Researcher: The target is a helix-turn-helix protein from Eubacteriales, and the binder is a nanobody.

Target sequence: MNYKLNTELIKSKMLQKGYSITKLASISQISKSTAARAVKGQGTPRPKTIYKISKSLDIDIKEITL

Starting design: QVQLQESGGGLVQPGGSLRLSCAASGFTFSNYLMSWVRQAPGEGREWVSSIGKDGRYTYYADSVKGRFTIARDNVKNTLYLLMDSLKSDDTAVYYCARVDVEGGEFKVSWGQGTQVTVSS

With residues numbered sequentially along each chain, how does the nanobody sit?

Modeller: Every structure and effect here is computed, and none is confirmed by experiment. The nanobody lies along the target helix running from E8 to Q16. In CDR1, L33 rests against the target's E8 and K11. Framework V37 meets target L15, while W47 covers target S12, L15 and Q16. In CDR2, S50 hydrogen-bonds to target S12, the K53 backbone to target E8, and Y59 to target N6, with its ring against target E8 and L9. In CDR3, V99 touches target K11, V101 reaches target V39 and K40, and F106 sits among the target's K11, M14, L15 and I21.

Researcher: What does G52T do in CDR2?

Modeller: It is predicted to be neutral. Glycine only grazes target E8, whereas threonine rests against it, as does binder K53 in this mutant. However, binder L33 leaves target K11, W47 leaves target S12, and Y59 loses its hydrogen bond to target N6. Gains and losses may cancel, and the starting design stays.

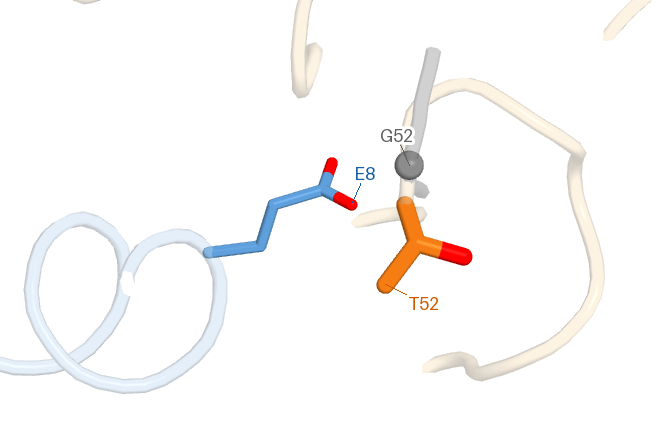
G52T beside target E8, with the old side chain in gray, the new one in orange and target residues in blue. Each close-up shows one of several predicted models, with close polar atoms joined by dashes; the description keeps to bonds found in a majority of the models.

Researcher: And alanine there, G52A?

Modeller: Computed binding goes down, so glycine stays. Alanine, like glycine, hardly reaches target E8, and the contacts don't explain the drop. Size alone is an unlikely cause, since the larger threonine is tolerated.

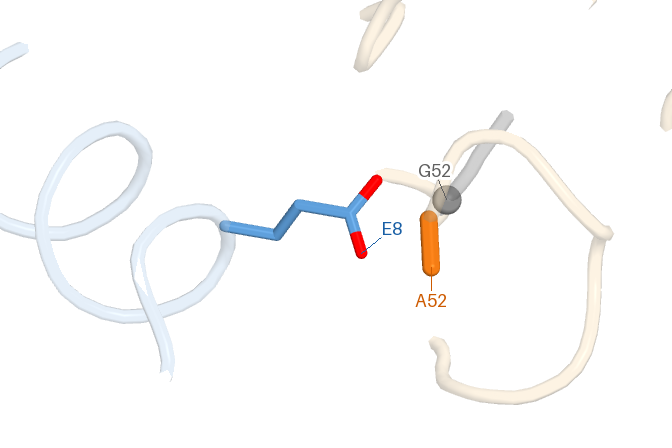
G52A with target E8.

Researcher: What about V101Q in CDR3?

Modeller: This replacement is predicted to be tolerated, with no gain, and is not kept. Glutamine preserves valine's contacts with target V39 and K40 and adds hydrogen bonds to the target backbone at A36 and K40. Those bonds may only repay the cost of taking a flexible, polar side chain out of water.

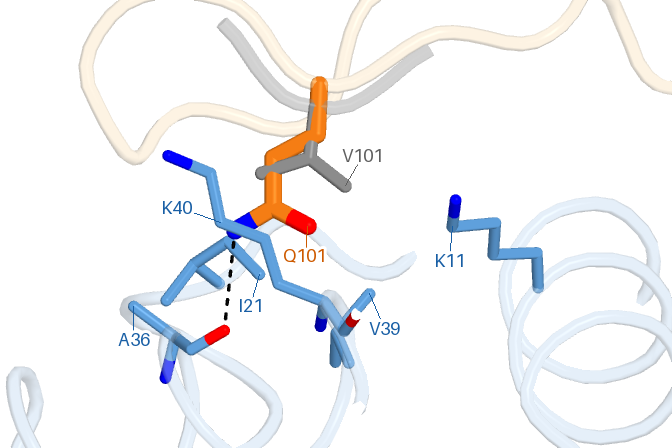
V101Q among target K11, I21, A36, V39 and K40.

Researcher: How does G52D fare?

Modeller: It is expected to reduce affinity sharply and is dropped. Aspartate presses against target E8, which glycine only brushes, so two negative charges probably repel. The binder also loses the K53 backbone hydrogen bond to that glutamate and the L33 contact with target K11.

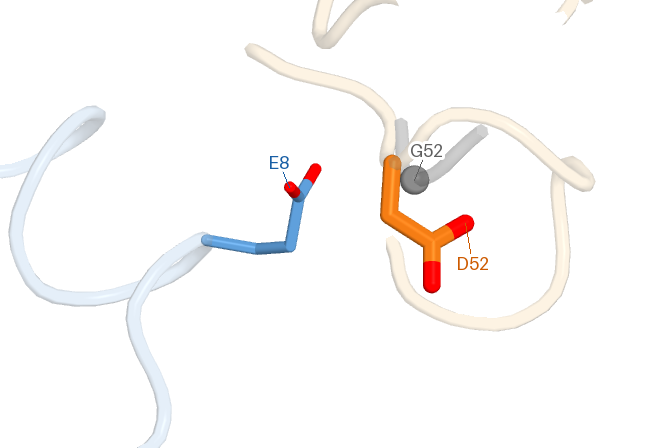
G52D next to target E8.

Researcher: What happens with L33Y in CDR1?

Modeller: That mutant is predicted to be severely damaging. Leucine fits against target E8 and K11, but with tyrosine the nanobody has no reliable placement, so there are no new contacts to read. The ring may be too bulky so close to the helix. Leucine stays.

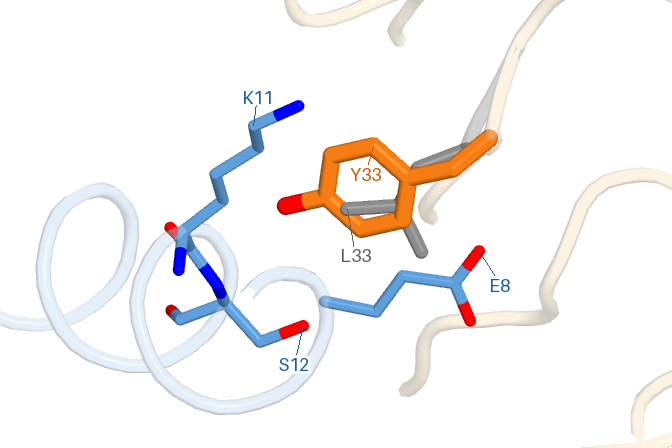
L33Y with target E8, K11 and S12.

Researcher: And G104T in CDR3?

Modeller: It is expected to help. Glycine makes only glancing contact with target I21, K32 and A36. Threonine settles against K32 and A36, and the backbone of binder G103 gains a hydrogen bond to target K40. The side chain plausibly fills a gap and steadies the loop. G104T becomes the best design so far.

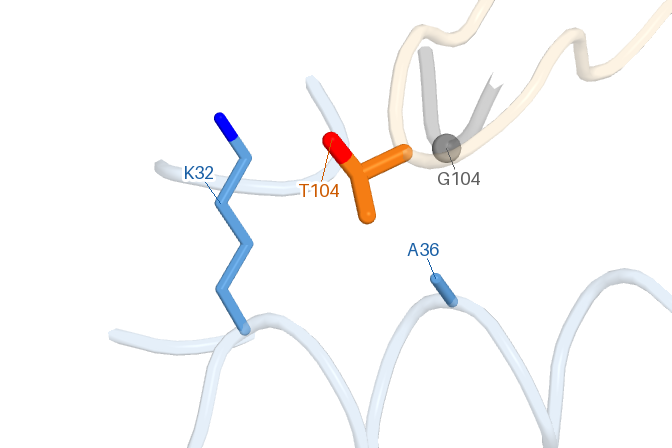
G104T beside target K32 and A36.

Researcher: On that background, what does V99P do in the same loop?

Modeller: Computed binding goes up, though the contacts don't show why. Valine lies against target K11, while proline just skims target L15. Binder W47 also loses target S12, and Y59 loses both its hydrogen bond to target N6 and its contact with target E8. Proline restricts the backbone and might hold CDR3 in a useful shape. The best design so far is now V99P+G104T.

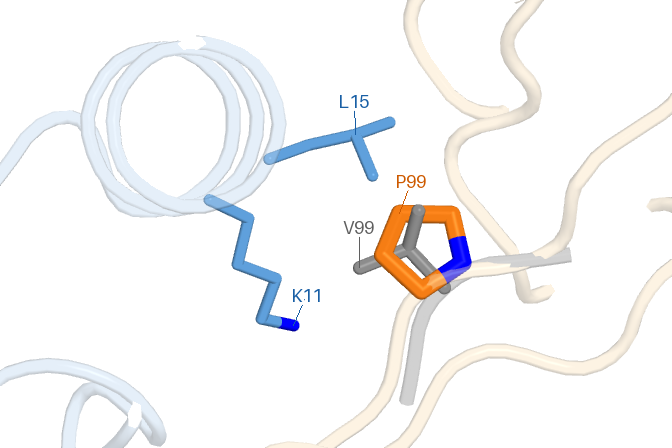
V99P with target K11 and L15.

Researcher: What about K53I in CDR2?

Modeller: The prediction is neutral, and lysine is retained. The hydrogen bond to target E8 comes from the backbone, so isoleucine makes it too, which may explain the tolerance. Elsewhere, binder W47 regains target S12 and Y59 hydrogen-bonds to target N6 and E8, while binder V37 loses target L15.

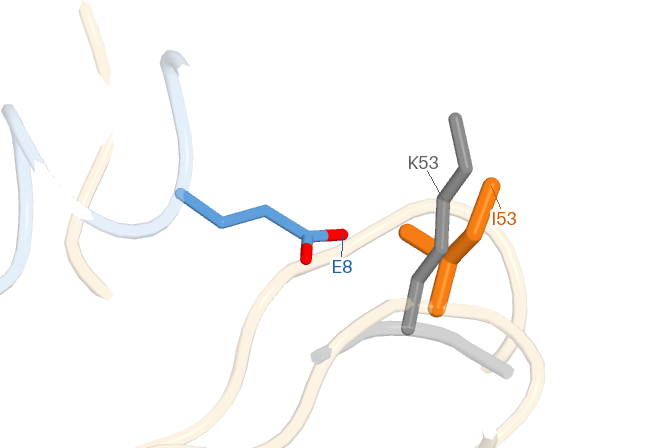
K53I alongside target E8.

Researcher: How does F106D in CDR3 compare?

Modeller: It is expected to hurt badly. Phenylalanine fills a largely nonpolar patch made by the target's M14, L15, I21 and the stem of K11. Aspartate instead touches target S20 and I21 and hydrogen-bonds to the I21 backbone. Binder P99 gains target L15 and V101 gains target I21, while V37 loses target L15. A small, charged group apparently cannot make up for the buried ring, so phenylalanine stays.

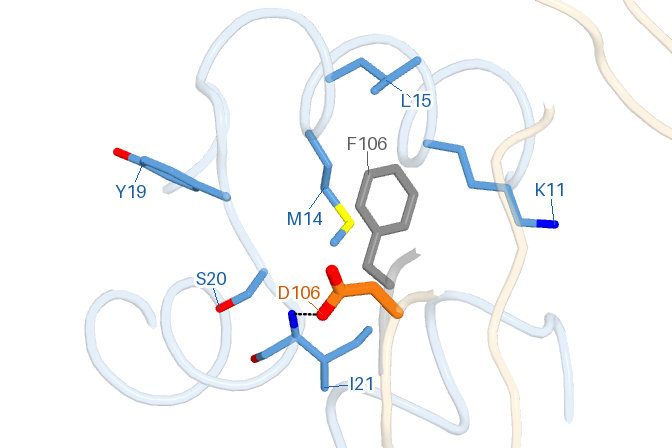
F106D among target K11, M14, L15, Y19, S20 and I21.

Researcher: And S35K in CDR1?

Modeller: This is predicted to be strongly deleterious and is not carried forward. Serine lies just within reach of target L15, and the lysine mutant cannot be placed on the target with confidence. A long, charged chain may find neither room nor water beside that leucine.

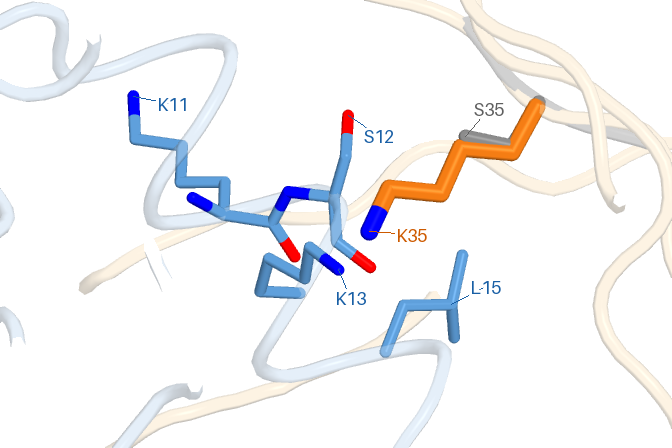
S35K laid onto the earlier design's pose, with target K11, S12, K13 and L15.

Researcher: What does G52T do when added to V99P+G104T?

Modeller: Here it is expected to enhance affinity. Threonine again turns a marginal contact with target E8 into a full one, and binder K53 also closes onto that glutamate. This time nothing is lost. Two contacts that G52T costs the starting design, binder W47 with target S12 and binder Y59 with target N6, are already absent after V99P, which may explain the difference. G52T+V99P+G104T becomes the best design so far.

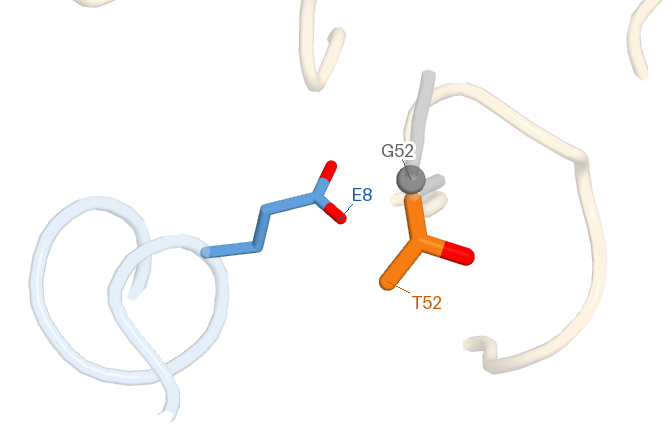
G52T shown with target E8.

Researcher: What about F106P?

Modeller: Computed binding goes down steeply, and the mutant has no dependable bound arrangement. Proline lacks the ring that spans target K11, M14, L15 and I21, and it may also distort the loop. Together with F106D, this suggests that the large hydrophobic side chain matters. F106 stays.

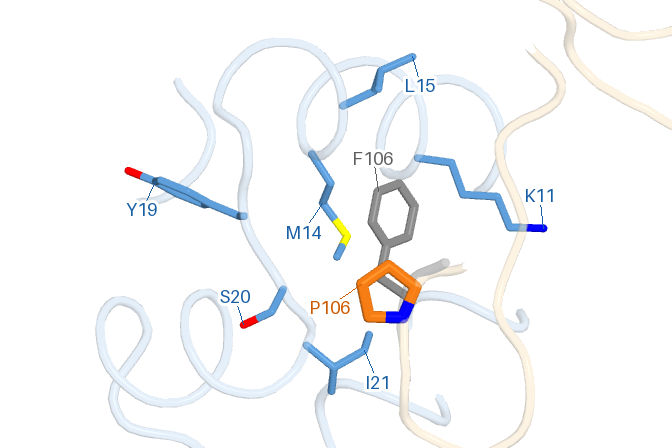
F106P with target K11, M14, L15, Y19, S20 and I21.

Researcher: And L33G?

Modeller: It is predicted to be highly damaging, so leucine is kept. In the best design so far, L33 leans on target E8 and S12, while glycine scarcely reaches E8. Binder S50 loses its hydrogen bond to target S12, and K53 loses both its bond and its packing with target E8. Regaining the W47 contact with target S12 and the Y59 bond to target N6 does not compensate. Taken with L33Y, this points to a space suited to a medium-sized nonpolar side chain.

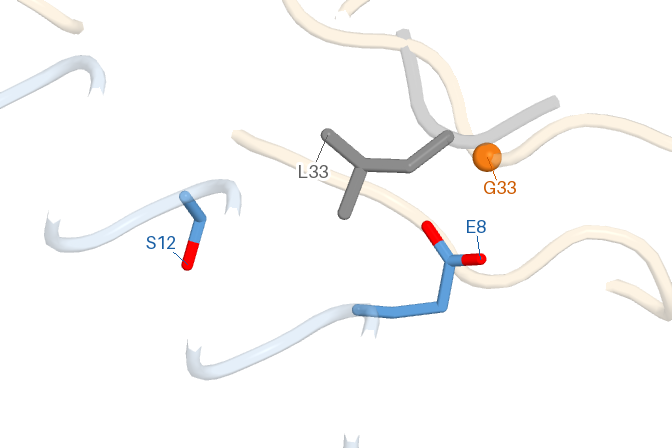
L33G beside target E8 and S12.

Researcher: What does T104V do?

Modeller: Computed binding is essentially unchanged, and threonine stays. Valine has a similar shape and makes the same contacts with target K32 and A36, so the hydroxyl seems dispensable. A salt bridge appears between binder D100 and target K11, without a net advantage.

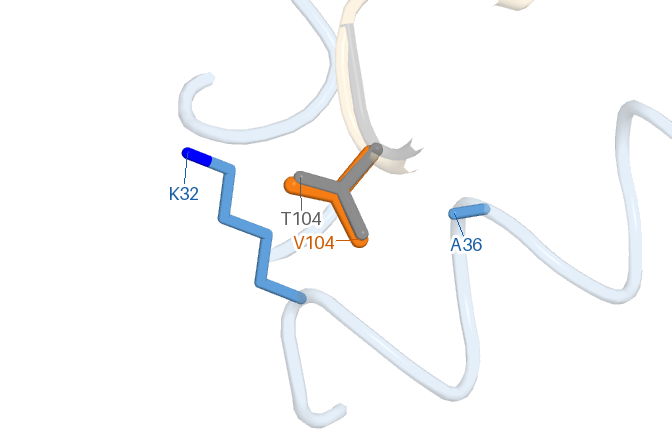
T104V with target K32 and A36.

Researcher: How about P99L?

Modeller: That replacement is expected to reduce affinity greatly. Proline only brushes target K11 and L15, whereas leucine presses on both, and the binder's framework W110 loses its contact with L15. Leucine may crowd the site or free a backbone that proline holds in place. Either fits the smaller valine also doing less well than proline, which is retained.

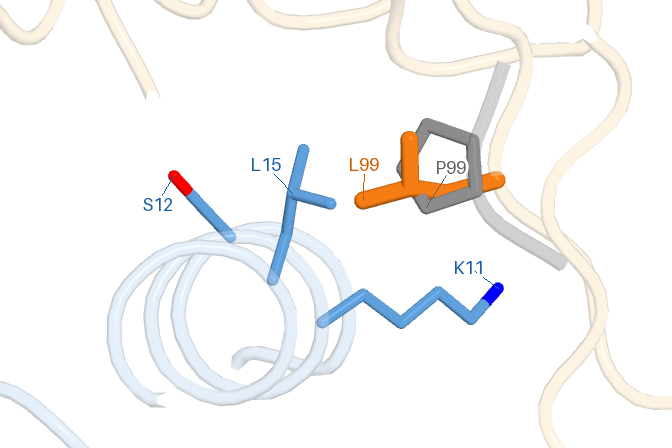
P99L near target K11, S12 and L15.

Researcher: And T104Y?

Modeller: It is predicted to be tolerated, with no advantage over threonine, which stays. Tyrosine keeps the contacts with target K32 and A36 and adds target S33. The position seems to have room for a ring without rewarding the extra surface.

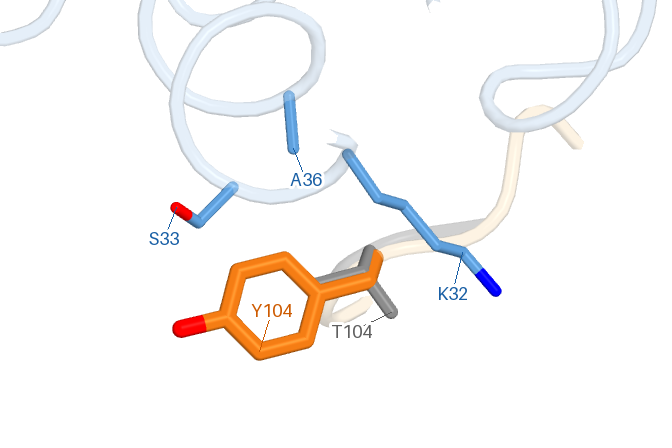
T104Y beside target K32, S33 and A36.

Researcher: Which design is best overall?

Modeller: G52T+V99P+G104T. Its computed binding is far above that of the starting design, and its interface is predicted with confidence.

Its sequence is: QVQLQESGGGLVQPGGSLRLSCAASGFTFSNYLMSWVRQAPGEGREWVSSITKDGRYTYYADSVKGRFTIARDNVKNTLYLLMDSLKSDDTAVYYCARPDVEGTEFKVSWGQGTQVTVSS

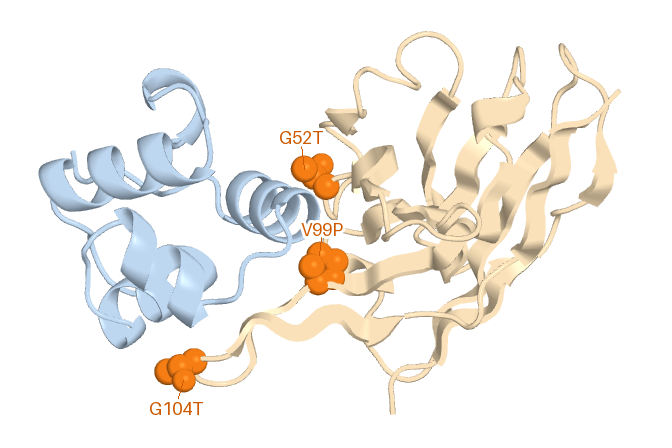
The whole final complex, with the target in pale blue, the binder in pale orange and the side chains that differ from the start as orange spheres.

Researcher: So what does this target want from a binder?

Modeller: The predictions favor a hydrophobic cover over target L15, supplied by binder V37, W47, F106, V108 and W110, with the F106 ring also spanning target K11, M14 and I21. Around target E8 and S12, they favor a medium-sized leucine at binder position 33, hydrogen bonds from S50 and the backbone of 53, and threonine at 52, whose benefit appears only on the V99P+G104T background.

In CDR3, they favor proline at 99 over valine or leucine, and a side chain at 104 that reaches target K32 and A36, where threonine, valine and tyrosine do about equally well. Binder position 101 accepts valine or glutamine, and 53 in CDR2 accepts lysine or isoleucine.

They disfavor aspartate or alanine at binder position 52, lysine at 35, a much larger or smaller residue at 33, and loss of the ring at 106. Extra contacts or hydrogen bonds alone do not reliably raise predicted affinity, so each replacement is best judged by its fit and by what it disturbs nearby.